# Designing an antibody Fv against a RecO N-terminal domain protein

The target was the DNA replication/recombination mediator RecO N-terminal domain-containing protein from Actinomycetota.

Target sequence: MPPYSARALVLRKTKLGETDLILTLLAEDGRQLRAVARGARKPGSRFGARLEPGAVGDLLLHTGRTLDHVT

Starting Fv, with heavy chain (HC) and light chain (LC) each numbered sequentially: VH: QVQLQQSGAELVRPGTSVKMSCKAAGYIFHKERMGWIKQRPGHGLEWIGDIILTSGKANYNEKFKVKATLTADTSSVTAYMQLSSLTSEDSAIYYCTRSGPPYTGYWGQGTLVTVSA VL: DIVMTQSPSSLAMSVGQKVTLSCKSSQSLLESYTKLDYLAWYQQKPGQSPKMLVYFASNRKSGVPDRFIGSGSGTDFTLTISSVQAEDLADYFCQQDVTTPLTFGAGTKLELK

Co-folded model of the target and the binder:
Amino acid sequence: MPPYSARALVLRKTKLGETDLILTLLAEDGRQLRAVARGARKPGSRFGARLEPGAVGDLLLHTGRTLDHVT
Amino acid sequence: QVQLQQSGAELVRPGTSVKMSCKAAGYIFHKERMGWIKQRPGHGLEWIGDIILTSGKANYNEKFKVKATLTADTSSVTAYMQLSSLTSEDSAIYYCTRSGPPYTGYWGQGTLVTVSA
Amino acid sequence: DIVMTQSPSSLAMSVGQKVTLSCKSSQSLLESYTKLDYLAWYQQKPGQSPKMLVYFASNRKSGVPDRFIGSGSGTDFTLTISSVQAEDLADYFCQQDVTTPLTFGAGTKLELK
């Protein structure tokens, strides 16, 4: 499945397992998205603080059947 | 509060149609799906299909593709299922579901359909 | 279609005992992009709609007691109830959500002695 880009506001984060997050996102075009960010809670995560609620940024996503994936 | 409220029980005759509803609370996520599940004693749980609330695009289990028609009203966050050409095999409890966080695992209370001559 | 096979079909237990329920799928439930197993466990008490206990194989839904533990990956999954309580009398189903049609196991009926 092709990736897509979205500029989005992080509305909420939810822990998934030991090292991952599920994000609730509000995209610029009004879509509410949900996506998993794998490894986001690992020490030294490549995401840093960019996934905190209130953060705005450009995200590269893959569409999943029930949950998108931040790449 | 994330709840799914289904329409009331139906007692109907063979050969007719029935349309039931499932109203959801909360936010609609992009490409969010609302699903429909059939349960009969001795037959377990069968997935009928789902519908993407934002687009109205439905996906069906091939077994139910002729029997069921799924529609949605985005503004009221309501999904509908119509069952056609009813037979005694269609007597069941029909559940609606929401998938994916934060709504993962929420099911409606069920709509009992009884098809009786 | 992915066939979901549960065992045992029924089980009688005393309060406090450990229960292990098996669910096996005919194909891997690992989704390639998310790297998650799309396997859920449900509890259904008599006269009620199903209630999700676990999603993505091992993630307990909010409000579900800690005694419910999902584990496994790929094709082999387990729901463990570490110390069965009286209110755990129910049917238990696994369900895959990796590909359509979505499919359920036939269930395990848990009865109390």

All structures and effects on binding described here were predicted by a model, not measured in a laboratory.

## CDR-L1 and the target surface from L16 to H69

The first design, HC Y27D + LC Y33I, was predicted to bind better than the start and became the running best. In CDR-H1, the aspartate lay against target Q32, as the tyrosine had. In CDR-L1, the isoleucine gave up a hydrogen bond to the backbone of target M1, kept the contacts with target H62 and H69, and added packing on target G64. A compact, branched side chain may have suited that spot, although either mutation could have supplied the gain.

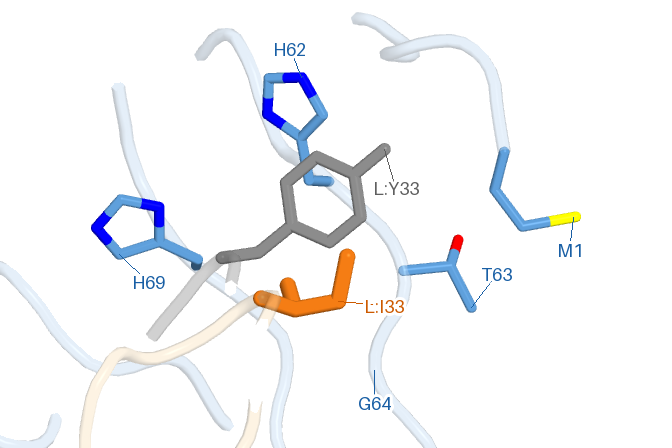
LC Y33I beside target M1, H62, G64 and H69, with the old side chain gray, the new one orange and target residues blue. Throughout, dashed lines are the polar contacts of just the one model drawn; some don't hold up in repeat predictions, and the text doesn't count them.

Next came HC P101I + LC I33Y + LC T100S, which was predicted to bind worse. The restored tyrosine traded target G64 for M1 again, while position 100 in CDR-L3 still only grazed target R65. In CDR-H3, I101 left target I22 and R34 for a backbone hydrogen bond to target T66. New contacts formed elsewhere, but HC H30 lost its backbone pairing with target Q32, and HC D50 its salt bridge to target R65.

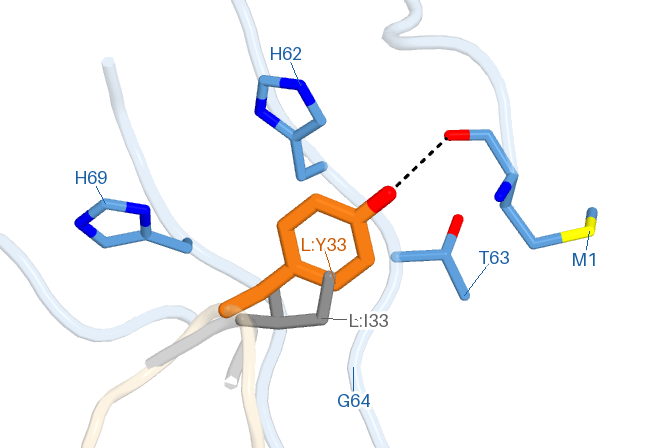
LC I33Y with target M1, H62, G64 and H69.

With HC R33Q + HC G100D + LC L36A, the Fv was predicted to bind far worse. It could not be placed reliably on the target, so only the old contacts offered clues. HC R33 had sat near the like charge of target R65, HC G100 had hydrogen-bonded through its backbone to target R34, and LC L36 had rested on target L16. Losing glycine's flexibility or leucine's nonpolar bulk may have outweighed any relief from repulsion.

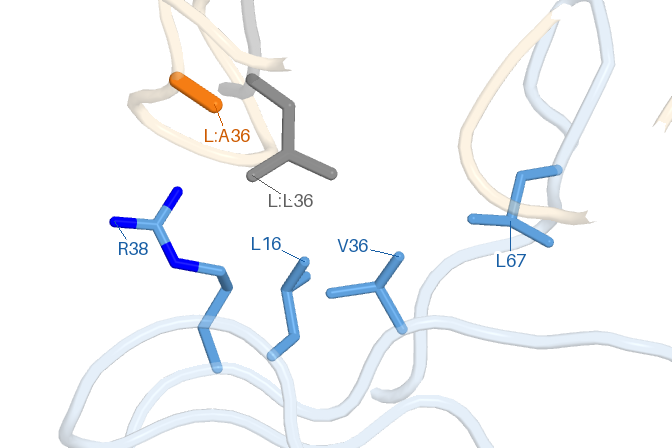
LC L36A among target L16, V36, R38 and L67.

LC T34E + LC L36V + LC T100N was also predicted to bind far worse, again with no dependable placement. LC T34 had nestled against target V36 and L67, plausibly a poor setting for a charged glutamate. Valine shortened the side chain facing target L16, whereas LC T100 had had little contact to lose.

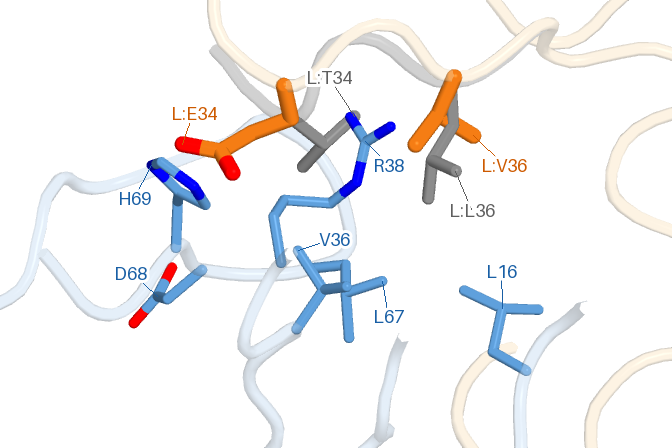
LC T34E + LC L36V, overlaid on the earlier design's pose, with target L16, V36, R38 and L67.

## The heavy-chain loops at target Q32, R34 and R65

The pair HC H30Y + HC P101I was predicted to bind worse than the running best. In CDR-H1, tyrosine reproduced the histidine's packing on target R31 and L33 and its backbone pairing with target Q32. Isoleucine stayed on target I22 but lost the backbone hydrogen bond to target R34, as it had in the second design, so that mutation may have carried the cost.

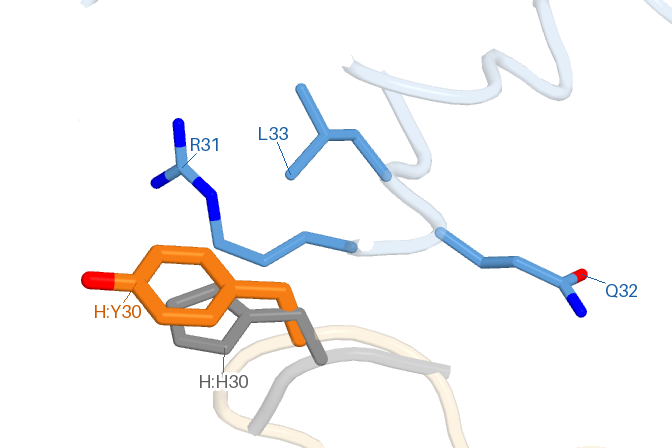
HC H30Y along target R31, Q32 and L33.

HC D50E + HC Y103D was predicted to bind better, and both mutations joined the running best. In CDR-H2, the longer glutamate preserved the salt bridge to target R65. In CDR-H3, a tyrosine that had hardly reached target R34 became an aspartate that formed a salt bridge with it. HC P101 let go of target I22 and R34, while HC P102 met target T14. The new charge pair seemed the likeliest explanation, though it was never tried alone.

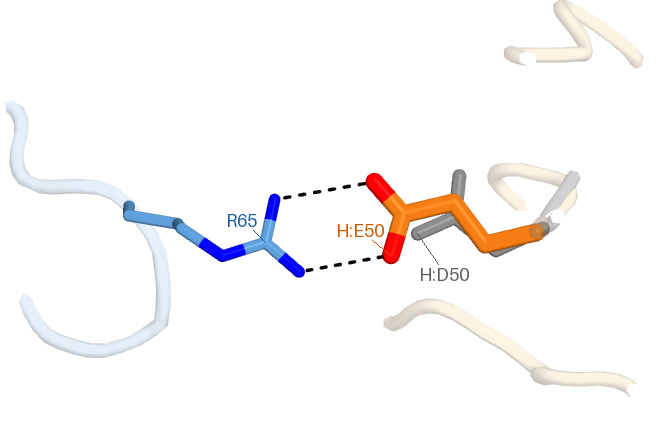
HC D50E facing target R65.

For HC P101L + LC Y38T + LC F56Y, predicted binding was about unchanged, and the running best stood. Leucine packed against target R34, which proline had only brushed. LC T38 withdrew from a marginal contact with target T66 and L67, and in CDR-L2, Y56 covered target L16 and L67 as phenylalanine had. Elsewhere, LC L36 gained target V36 while HC P102 lost target T14, so gains and losses may have cancelled.

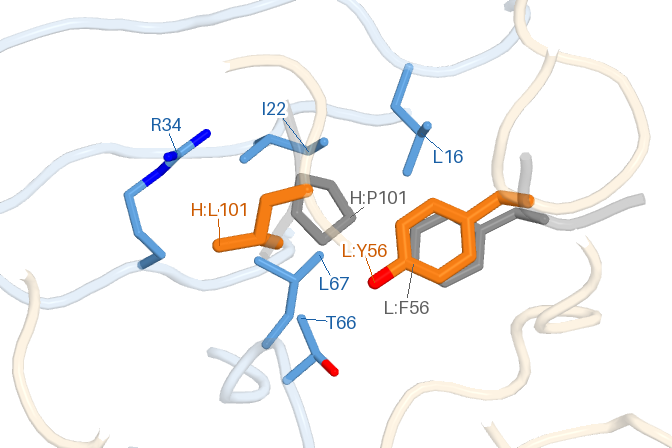
LC F56Y + HC P101L with target L16, I22, R34, T66 and L67.

The following design, HC R33W + LC I33Y + LC L102Q, was predicted to bind worse. Tryptophan removed a positive charge near target R65, but also the arginine's hydrogen bond to that residue's backbone. LC Y33 again reached target M1, this time giving up target T63 and G64, and LC T34 slipped off target L67. LC position 102 remained peripheral. Both returns to LC Y33 had thus fared poorly, though always alongside other mutations.

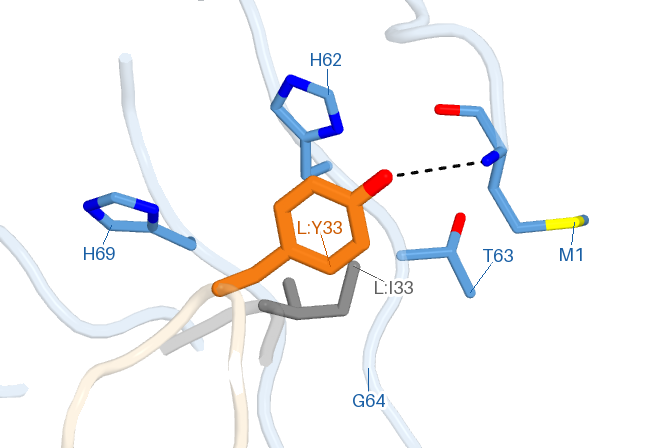
LC I33Y near target M1, H62, T63, G64 and H69.

When HC P101L + LC F56Y was tried, the Fv was predicted to bind worse. LC Y56 kept the packing on target L16 and L67, but HC L101 only skimmed target R34. HC P102 lost target T14, although HC K31 gained a salt bridge to target D68. This design differed from the seventh only in lacking LC Y38T, which suggested that the smaller threonine helped here, perhaps by giving the leucine room to settle.

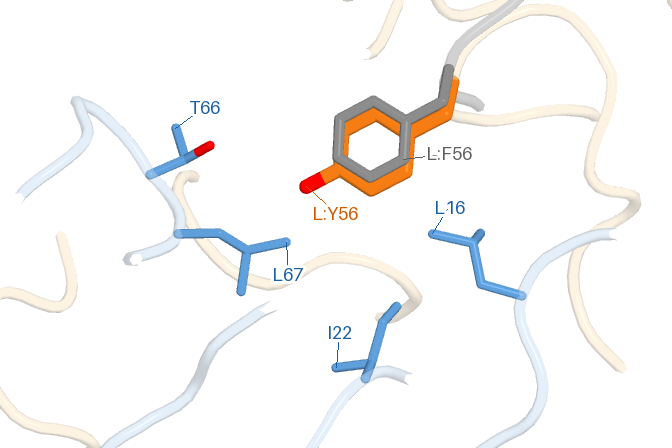
LC F56Y beside target L16, I22, T66 and L67.

HC G100A + HC P101L + LC Y38T was predicted to bind better, and all three mutations were carried forward. Where proline had made only glancing contact, leucine now lay against target R34 and L67, a reasonable match for an arginine's aliphatic stem and another leucine. HC A100 made no lasting contact and LC T38 scarcely reached target T66, so any help from them was probably indirect. HC D27 also packed on target Q32, and LC L36 on target V36. The advantage over the seventh design could have come from adding the alanine, keeping LC F56, or both.

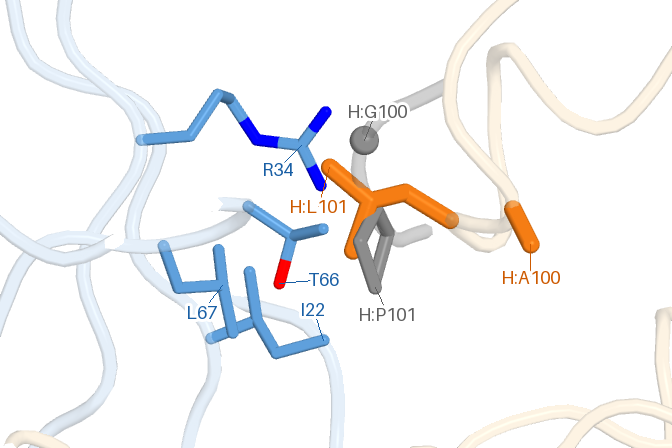
HC P101L + HC G100A with target I22, R34, T66 and L67.

## The light chain around target L16 and R38

Then HC D27L + HC E50S + LC N59Y was predicted to bind far worse. HC L27 still met target Q32, but the short, neutral serine abandoned the salt bridge to target R65. In CDR-L2, tyrosine lay over target L16 and G17 without the asparagine's hydrogen bond to the G17 backbone, and LC F56 came off target L16. Either lost polar interaction could have mattered.

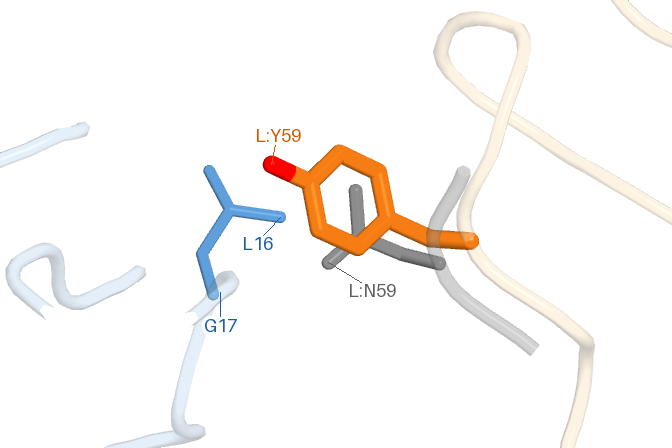
LC N59Y next to target L16 and G17.

A design with neighbouring CDR-L1 mutations, LC T34W + LC K35Q, was likewise predicted to bind far worse. Tryptophan left the threonine's place on target V36 and L67 and took up target H62 and H69, while LC I33 lost its hold on those same residues. LC Q35 lacked the backbone hydrogen bond to target R38. The large ring appeared to win its contacts by displacing its neighbour.

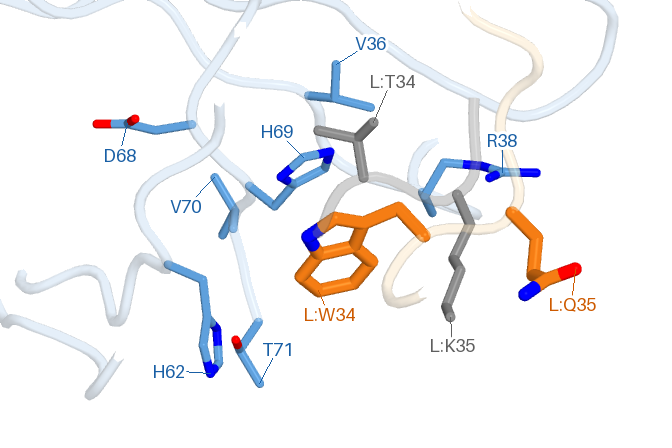
LC T34W + LC K35Q among target V36, R38, H62 and H69.

## CDR-H3 between target R34 and L67

HC H30Y + HC L101D was predicted to bind worse. Tyrosine once more matched the histidine's contacts. Aspartate formed a salt bridge with target R34 but surrendered the leucine's packing, including that on target L67, and LC F56 lost target L16. With HC D103 already paired to that arginine, another acid may have been worth less than a nonpolar contact.

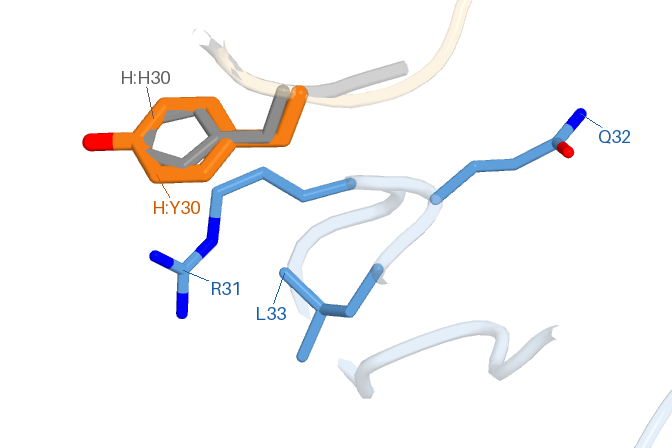
HC H30Y against target R31, Q32 and L33.

Carrying HC L101I + LC L36P + LC V98L, the Fv was predicted to bind far worse. Isoleucine kept target L67 but exchanged target R34 for T66, and LC position 98 stayed at the fringe of target R65. Proline retained target L16 while losing target V36 and R38, and LC I33 detached from target H62, G64 and H69. Proline's constrained backbone may have reshaped CDR-L1.

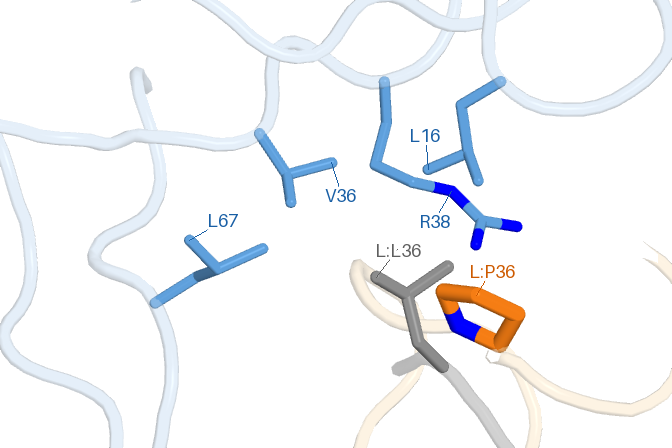
LC L36P with target L16, V36, R38 and L67.

HC I28L + HC L101W + LC E31H was predicted to bind far worse as well. Tryptophan reached more widely than leucine, adding packing on target I22 and T66 and hydrogen bonds to target R34 and T66. However, HC D103 lost its salt bridge to target R34, possibly crowded out. The other mutations lay at the margins, HC L28 by target Q32 and LC H31 replacing an acid near target R65. Broader contact at one position did not ensure a better design.

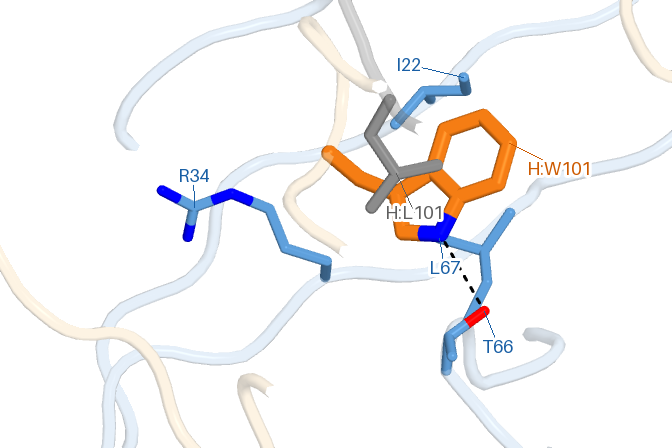
HC L101W among target I22, R34, T66 and L67.

## The whole interface

The overall best was the tenth design, which differed from the start by HC Y27D + HC D50E + HC G100A + HC P101L + HC Y103D + LC Y33I + LC Y38T. It was predicted to bind far better than the starting Fv, with a confidently modelled interface.

Its sequence: VH: QVQLQQSGAELVRPGTSVKMSCKAAGDIFHKERMGWIKQRPGHGLEWIGEIILTSGKANYNEKFKVKATLTADTSSVTAYMQLSSLTSEDSAIYYCTRSALPDTGYWGQGTLVTVSA VL: DIVMTQSPSSLAMSVGQKVTLSCKSSQSLLESITKLDTLAWYQQKPGQSPKMLVYFASNRKSGVPDRFIGSGSGTDFTLTISSVQAEDLADYFCQQDVTTPLTFGAGTKLELK

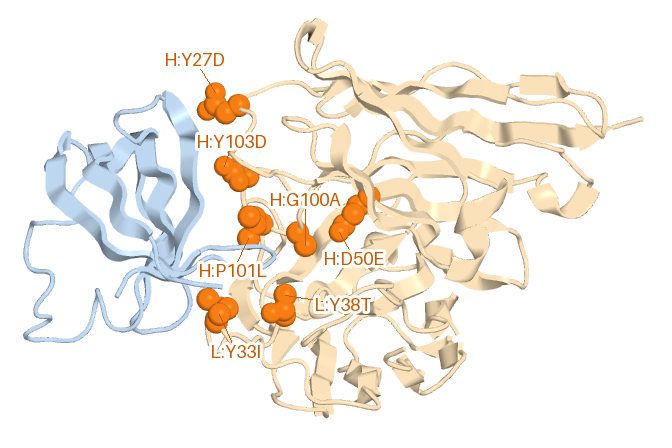
The final complex, with the target pale blue, the binder pale orange and side chains that differ from the start as orange spheres.

So what did this target want? Since mutations came in groups, the answer remained an inference. The predictions favored acids facing its arginines: HC E50 and LC D97 at target R65, and HC D103 at target R34. They favored medium-sized nonpolar side chains, with LC I33 along target H62 to G64, and HC L101 between target R34 and L67 when accompanied by HC A100 and LC T38. They also favored keeping HC F29 and H30 on the strand around target Q32, a small LC T34 by target V36, the nonpolar LC L36 and F56 on target L16, and LC N59's hydrogen bond to target G17.

The predictions went against designs that removed the acid at HC 50, put charge or bulk at LC 34, shortened or stiffened LC 36, or placed isoleucine, aspartate or tryptophan at HC 101. Above all, they favored side chains that fitted without costing their neighbours' contacts.